# Nanobody changes against a phage tail assembly chaperone

Target, a phage tail assembly chaperone from Paracoccaceae: MFNVVTIPKFTRTVKVQVPDGDSHVEQSFKANFQVLSDDKSEGLNWSDIDGIKAFLREAMISADELVDEKNEPVAFSDEIREGLLSLPYVRVALLKTYTLAQVQESVGN

Starting nanobody, numbered sequentially along the chain: EVQLVESGGGVVQPGGSLRLSCVASRIIFSLKTMAWYRQTPGNQRDWLATITSDGTTLYADSVKGRFTVSRDNAKNTVYLQMNSLRPEDTALYYCRDLLINYWGQGTLVTVSS

Folding the sequences together gives this model.
């Protein structure tokens, strides 16, 4: 039995390679995603960063386990969303995490 | 609009090898997870292999150890190296950006003696 009305939601740990000196350190947060249908993605400009950001803005409804520079918790807000999406290394991590979740849900095709 | 162009297919004998290519345009290829599929007439497309933006690979059991997926981000290209080919590998082969509902024309691989 399949629910044709409910938009599926899922949570994943997003592992981010953050530049640090001459190398990288891994940081992570929990992203709460919703599944976007094909019609939501068909009009996007996939060659443009603004198109990628628009996709991720709609796909990631919220995030948890965020901290500031003093390791104190930061609540998710529209300002925090835009800050995360403005960082190239965060966009890479979000897009990878979302995409792999879709493959795992459709591995039996 | 997105375009994915597969090439490298052909006719080969059992046990032979082929290398398929897929050139992507109008996507930021370096950010994308790409996959290969194949299809025989009257059947749905079967997943074969996936490669993430950072190069992590996954394979279907039917091709593991025989097929290798790789990518060259400078050329916007994903590859499928196919070794030890069998008649059941005869199919139309497609690449895909896993977030985009787009299918190219594919490239035909025929394995026959």
């Amino acid at each position: 039995m399949f629910n044709v009305v409910t938009i599926p939601k899922f949570t994943r740990t997003v592992k981010v390679q953050v530049p640090d000196g001459d190398s990288h350190v891994e940081q992570s947060f929990k992203a709460n995603f919703q599944v976007l249908s094909d019609d939501k993605s068909e009009g996007l400009n996939w060659s443009d960063i603004d198109g990628i950001k628009a996709f991720l803005r709609e796909a990631m409804i919220s995030a948890d386990e965020l901290v500031d520079e003093k390791n104190e918790p930061v609540a998710f807000s529209d300002e925090i969303r835009e800050g995360l999406l403005s960082l190239p290394y965060v966009r890479v991590a979000l897009l990878k995490t979302y995409t792999l979740a879709q493959v795992q849900e459709s591995v039996g095709n | 609009e997105v375009q994915l162009v597969e090439s490298g297919g052909g006719v080969v004998q059992p046990g032979g090898s082929l290398r398929l290519s897929c050139v992507a345009s109008r996507i930021i290829f370096s950010l994308k997870t790409m996959a290969w599929y194949r299809q025989t007439p009257g059947n749905q497309r079967d997943w074969l292999a996936t490669i993430t933006s950072d190069g992590t690979t996954l394979y279907a059991d039917s091709v593991k150890g025989r097929f290798t997926v790789s990518r060259d981000n400078a050329k916007n290209t994903v590859y499928l190296q196919m070794n030890s080919l069998r008649p059941e590998d005869t199919a139309l082969y497609y690449c895909r950006d896993l977030l985009i509902n787009y299918w190219g024309q594919g490239t035909l691989v025929t394995v026959s003696s």

Every structure and outcome here reflects a computed view of the interface, and none was measured in an experiment.

## Candidate 1: K32F/L98G

K32F/L98G was predicted to be neutral, so the starting nanobody remained the best design so far. In CDR1, K32 had lain against target W46 and L95, whereas F32 met W46 and I52. In CDR3, glycine gave up most of the packing of L98 against target T99 and V103, and binder L31 and L99 also lost contacts. A gain from the ring may have offset these losses, but neither change was tried alone.

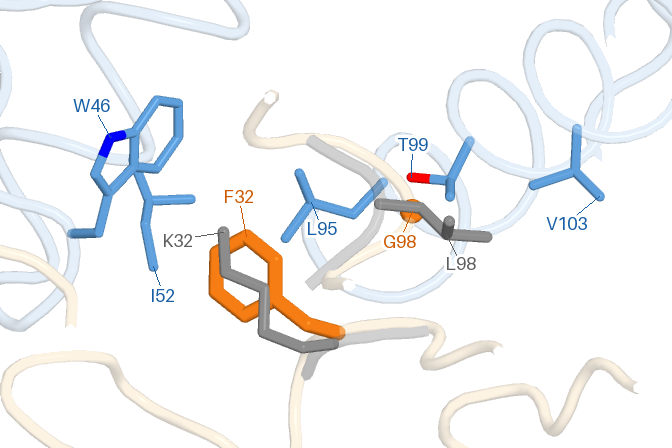
K32F/L98G beside target W46, I52, L95, T99 and V103, with old side chains in gray, new ones in orange and target residues in blue. The close-ups each come from a single predicted structure, whose polar contacts are dashed; the text goes by what most predictions agree on, which may be fewer bonds.

## Candidate 2: I28L/L31M/T56W

I28L/L31M/T56W gave a far poorer predicted binder, which could not be placed reliably on the target. In CDR1, I28 had made a backbone hydrogen bond with target W46 and packed along S47, D48 and I49, while binder L31 met target V92. T56 in CDR2 had no consistent partner. With no new contacts to inspect, the cause stayed open.

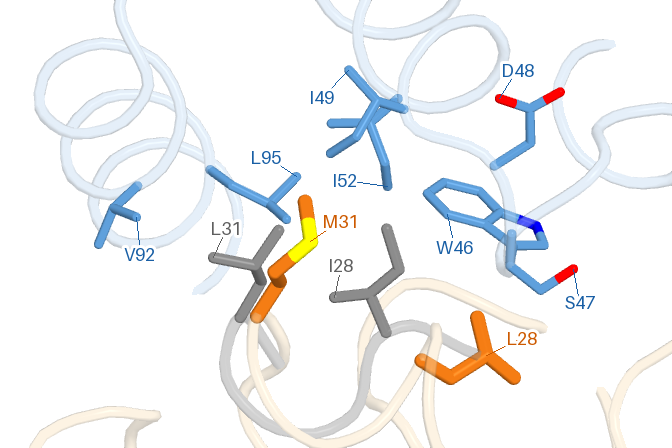
I28L/L31M overlaid on the earlier pose, near target W46, I49 and V92.

## Candidate 3: I28V/L98R

I28V/L98R was predicted to impair binding severely, and no dependable complex emerged. Valine shortened the side chain lying along target S47 to I49. Arginine put a long, charged group where binder L98 had covered target T99 and V103, plausibly a poor match for that largely nonpolar patch.

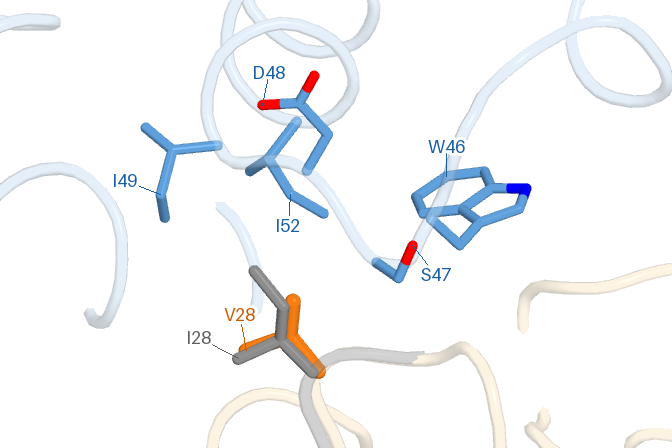
I28V superimposed on the earlier pose, with target W46 to I49 and I52.

## Candidate 4: I28L/K32F

I28L/K32F was a better predicted binder and became the best design so far. L28 kept the backbone hydrogen bond to target W46 and the packing along S47 to I49. F32 retained both of the lysine's partners, target W46 and L95, and added I52. Binder I27 lost its contact with target W46, as did binder L99 with target T99.

An aromatic ring probably suited this hydrophobic cluster better than a charged lysine did, although the benefit could not be divided between the two changes.

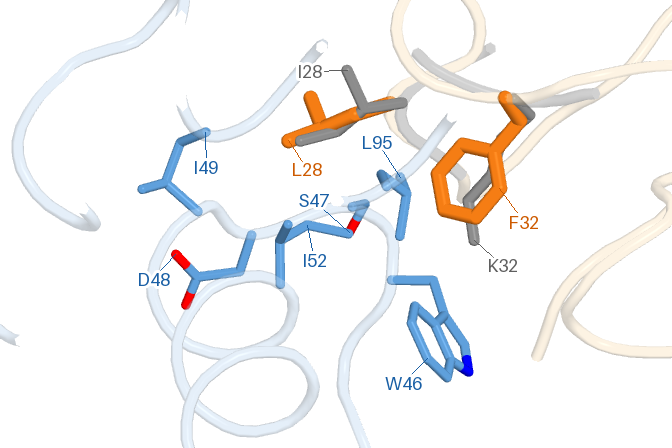
I28L/K32F among target W46 to I49, I52 and L95.

## Candidate 5: T52S/I100P

T52S/I100P was predicted to be strongly deleterious, leaving the binding mode uncertain. Binder T52 in CDR2 had rested against target K96 and L100, and binder I100 in CDR3 against target W46. Serine removed a methyl group that may have supplied packing, while proline restricted the CDR3 backbone.

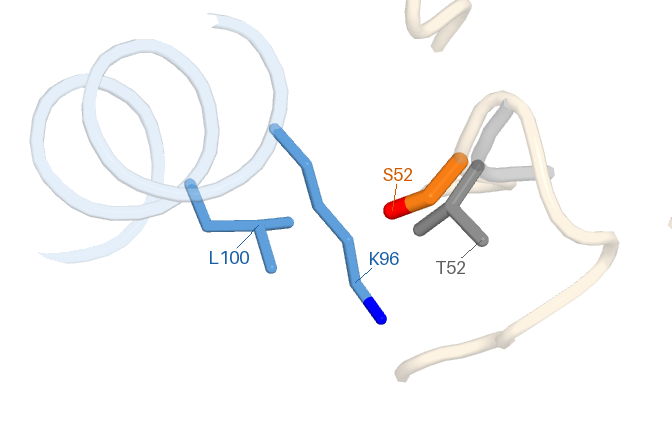
T52S next to target K96 and L100.

## Candidate 6: L31M/I100W

L31M/I100W made a poorer predicted binder. L31 touched target I52 in the best design so far, and M31 extended this to R91, V92 and L95. W100 met target W46, as isoleucine had. However, the nanobody shifted: its N101 gained packing against target D38, but its F32 and L99 both lost target L95. The bulky tryptophan may have forced that rearrangement.

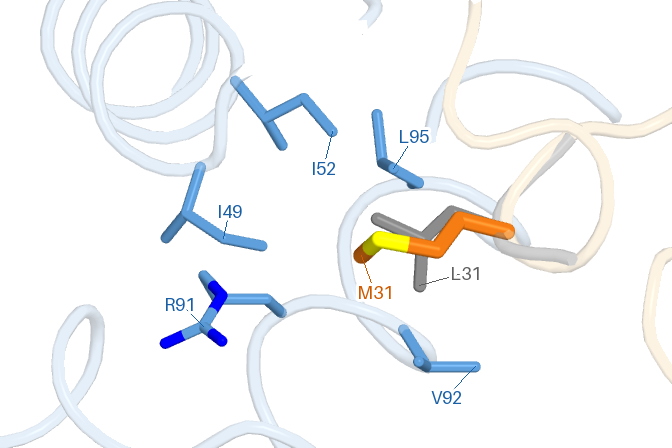
L31M with target I49, I52, R91, V92 and L95.

## Candidate 7: L31W/L99F

L31W/L99F was predicted to impair binding greatly, and the complex could not be modelled with confidence. L99 in CDR3 had nestled among target W46, F55, L95 and Y98, with binder L31 against target I52. Both replacements were larger and aromatic, so crowding at either site was a reasonable explanation.

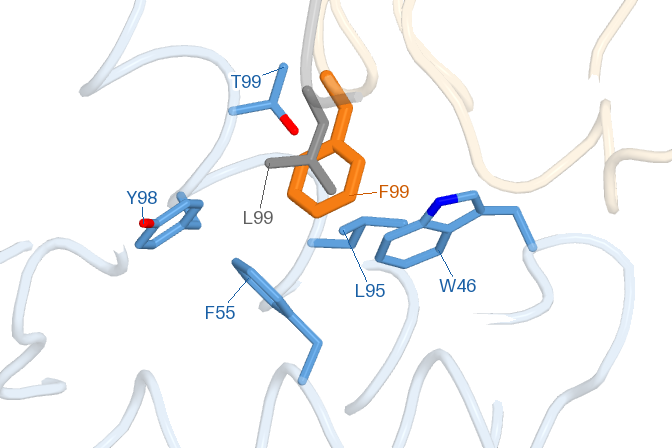
L99F amid target W46, F55, L95, Y98 and T99.

## Candidate 8: L31V/L58K

With L31V/L58K, the nanobody was a much poorer predicted binder and had no trustworthy placement. The shorter valine may have fallen short of target I52. In CDR2, lysine introduced a charge where L58 had leaned on target S106. Either could have been responsible.

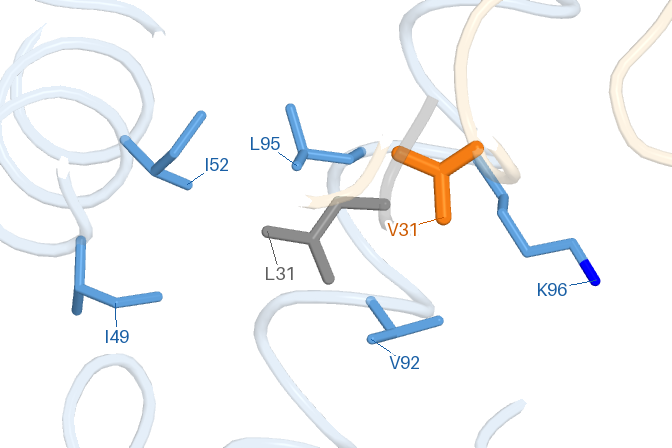
L31V near target I49, I52, V92, L95 and K96.

## Candidate 9: L31M/I100P/N101G

L31M/I100P/N101G was predicted to improve binding, and all three changes were carried forward alongside I28L/K32F. Where L31 had reached only target I52, M31 spanned I52, V92 and L95. P100 stayed against target W46, and G101 gave up a marginal contact with target D38. Binder I27, L28 and W47 gained contacts with target W46, I52 and V107, respectively, while binder L28 and L99 lost target D48 and L95.

Flexible methionine seemed well suited to bridging the two helical surfaces, and the proline and glycine may have reshaped CDR3. Yet L31M and I100P had each appeared in poorer candidates, so any benefit from them apparently depended on the accompanying changes.

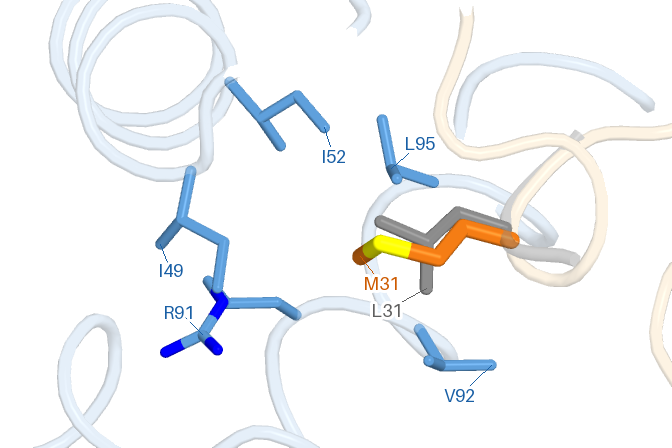
L31M alongside target I49, I52, R91, V92 and L95.

## Candidate 10: T33D/D54Q

T33D/D54Q was predicted to be highly deleterious, with no reliable bound arrangement. Glutamine removed the negative charge through which binder D54 had formed a salt bridge with target K96. Aspartate added a charge where binder T33 had packed against target T99. Losing an ion pair and partly burying a carboxylate could both have been costly.

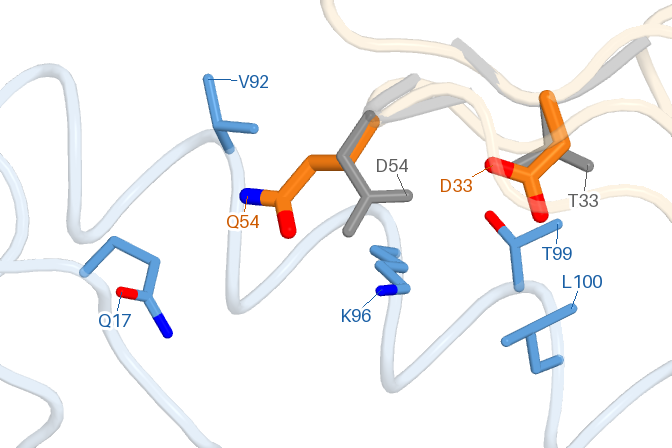
T33D/D54Q overlaid on the earlier pose, near target K96, T99 and L100.

## Candidate 11: M31S/S53R

A far poorer predicted binder resulted from M31S/S53R, and its position on the target was unresolved. Serine was probably too small and polar to replace M31 across target I52, V92 and L95. Binder S53 had only grazed target V92 and K96, and an arginine there may have been repelled by that lysine.

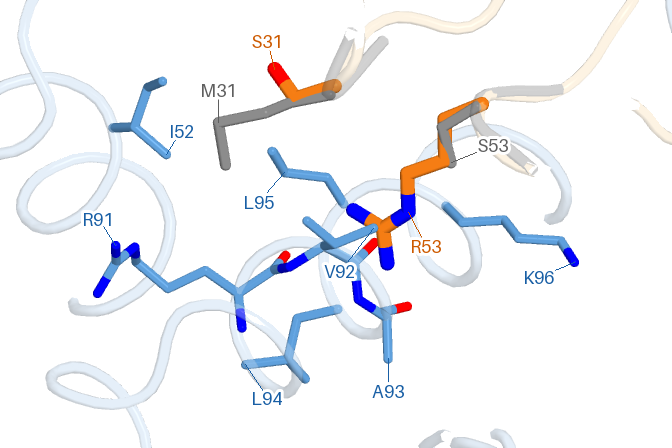
M31S/S53R set onto the earlier pose, with target I52, V92, L95 and K96.

## Candidate 12: L58I/L98R

L58I/L98R was predicted to impair binding sharply and yielded no credible complex. In the best design so far, L58 touched target V107, and binder L98 lay over target T99 and V103. This second setback involving L98R suggested that the patch disfavored a charge, though the altered branching at binder position 58 could have contributed.

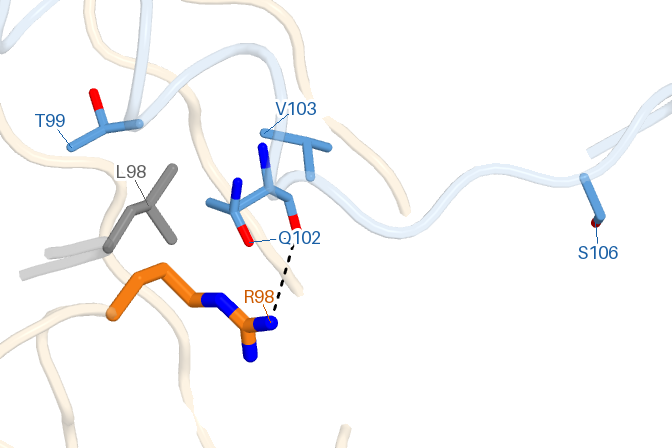
L98R beside target T99, Q102, V103 and S106.

## Candidate 13: R26K/F32Y/L98S

R26K/F32Y/L98S was a much poorer predicted binder whose contacts could not be assigned. Binder R26 had merely brushed target W46 and S47, making the other changes likelier causes. Tyrosine added a hydroxyl to the ring lodged among target W46, I52 and L95, and serine removed the hydrophobic bulk covering target T99 and V103.

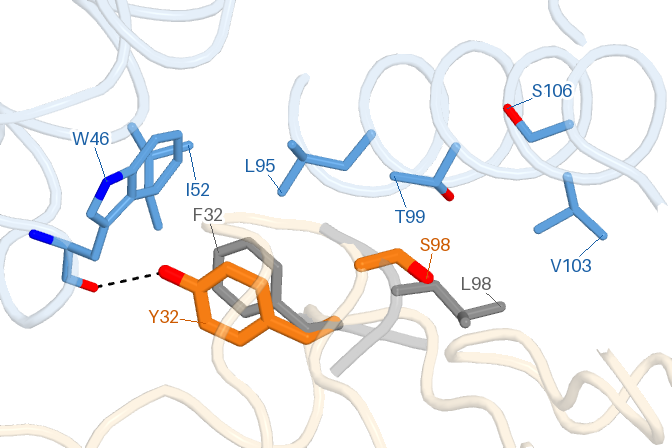
F32Y/L98S with target W46, I52, L95, T99 and V103.

## Candidate 14: D54Q/L58I/L98R

D54Q/L58I/L98R was predicted to be severely deleterious, again without a dependable pose. It repeated the changes of candidate 12, facing target T99, V103 and V107, and also removed the charge that paired with target K96. Because L58I/L98R had already fared so badly, this revealed little about D54Q itself.

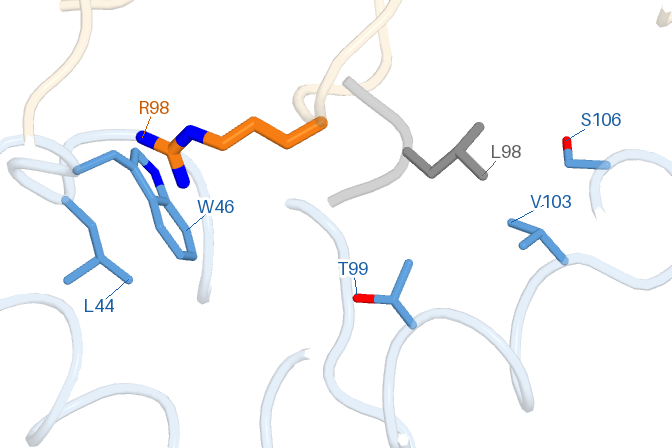
L98R superimposed on the earlier pose, near target W46, T99, V103 and S106.

## Candidate 15: F32I/T50S

F32I/T50S was predicted to impair binding greatly. F32 had connected target W46, I52 and L95, but I32 reached only W46. Binder position 50 in CDR2 had no regular partner before or after. Binder V2 lost target W46, while binder L28 and P100 picked up target D48 and S41, respectively. Loss of the broad ring was the most direct explanation, suggesting that hydrophobicity alone was insufficient at position 32, although an indirect effect of T50S remained possible.

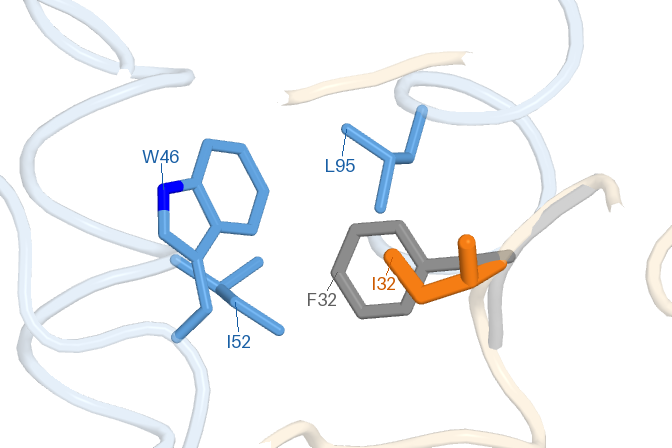
F32I next to target W46, I52 and L95.

## Candidate 16: S53H/R96K

S53H/R96K was predicted to be beneficial, and both changes entered the best design so far. H53 packed against target V92 and K96, which serine had scarcely reached, and binder M31 gained a contact with target I49. Binder position 96 in CDR3 made no lasting target contact as either arginine or lysine. The contacts pointed to histidine filling a gap with a mostly uncharged ring, but R96K could have acted through the shape of the loop.

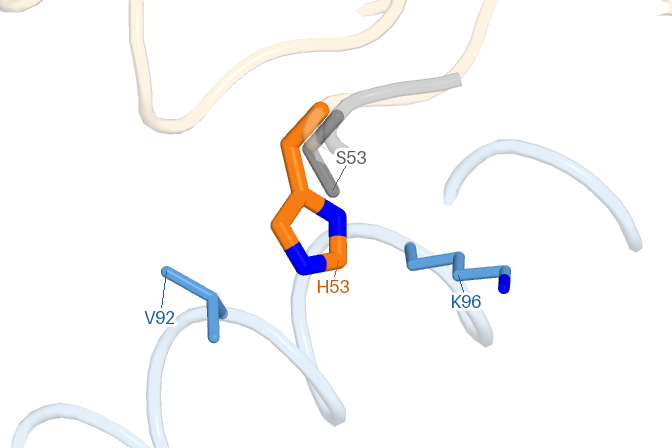
S53H beside target V92 and K96.

## Candidate 17: H53G/D54S

H53G/D54S produced a far poorer predicted binder with no well-defined placement. Glycine removed the ring lying against target V92 and K96, and serine could not maintain the salt bridge to that same lysine. Together they probably cost CDR2 much of its hold on the helix.

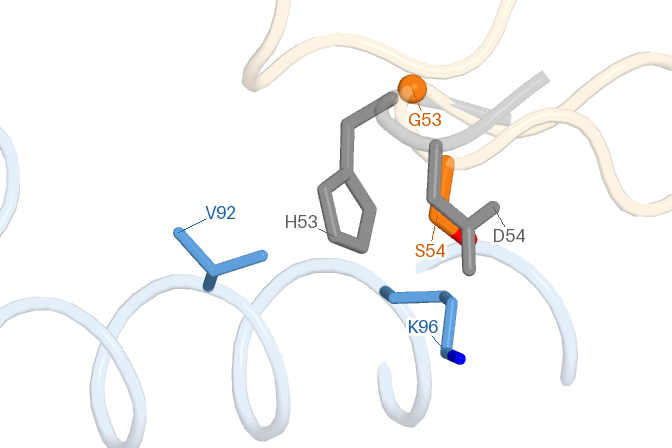
H53G/D54S with target V92 and K96.

## Candidate 18: L28M/H53K

L28M/H53K was predicted to be strongly deleterious, and the bound geometry was uncertain. L28 had packed against target S47, I49 and I52, and methionine might have fitted there differently, though the backbone hydrogen bond to target W46 remained chemically possible. K53 brought a positive charge close to target K96, as S53R had, which suggested repulsion.

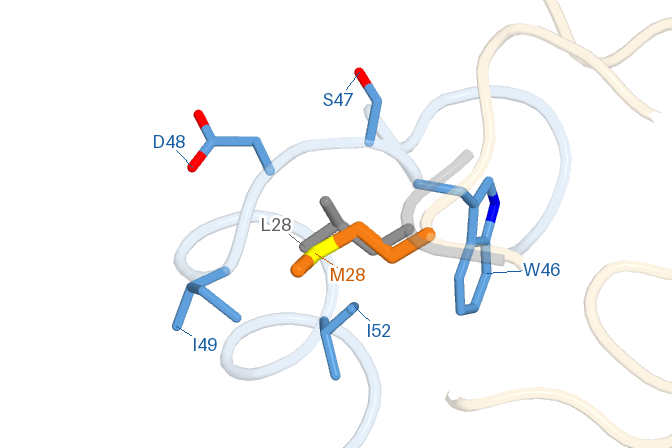
L28M near target W46 to I49 and I52.

## Candidate 19: I27W/H53D

I27W/H53D was predicted to impair binding severely, with no convincing complex. Tryptophan may have been too large where binder I27 had touched target W46. Aspartate could in principle attract target K96, but it lacked a ring to cover V92 and sat beside the already negative binder D54. These effects could not be separated.

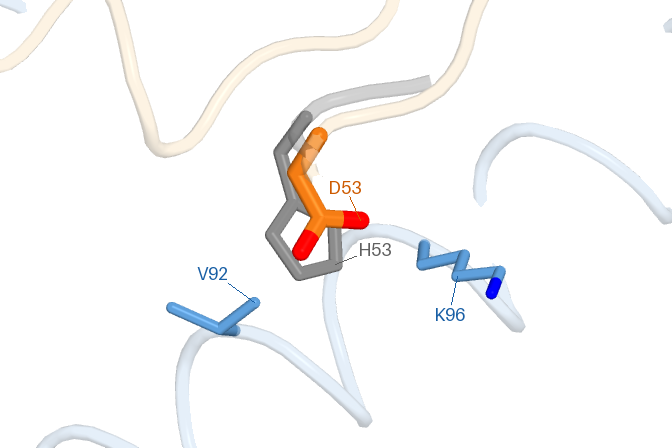
H53D alongside target V92 and K96.

## The final design

Candidate 16 was the best overall, carrying I28L/L31M/K32F/S53H/R96K/I100P/N101G. It was a far better predicted binder than the starting nanobody, and its interface was modelled with confidence.

Final sequence: EVQLVESGGGVVQPGGSLRLSCVASRILFSMFTMAWYRQTPGNQRDWLATITHDGTTLYADSVKGRFTVSRDNAKNTVYLQMNSLRPEDTALYYCKDLLPGYWGQGTLVTVSS

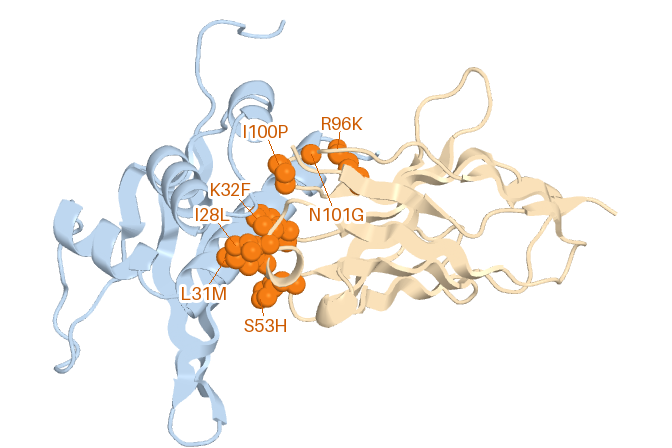
The whole final complex, with the target in pale blue, the binder in pale orange and side chains that differ from the start as orange spheres.

## What this target wants from a binder

The predictions favored hydrophobic packing around target W46 and the neighboring helices. Binder V2, I27, F32, L99 and P100 surrounded that tryptophan, and L28 hydrogen bonded to its backbone. In CDR1, the preferred combination was leucine at 28, a long, flexible methionine at 31 spanning target I49, I52, V92 and L95, and a nonpolar aromatic ring at 32.

In CDR2, they favored T52, H53 and D54 gathered around target K96, supplying compact packing, a modest ring and a negative charge. Binder T33 met target T99. In CDR3, leucine was preferred at 98, over target T99 and V103, and at 99, against target W46, F55, Y98 and T99.

The predictions argued against arginine or serine at binder position 98, small residues at 31, isoleucine or tyrosine at 32, charged residues at 53, aspartate at 33 and loss of the acid at 54. They also disfavored large aromatics at 27, 31, 99 and 100. Since every candidate combined several changes, these preferences were inferred from combinations, and even the retained L28, M31 and P100 fared poorly in some of them.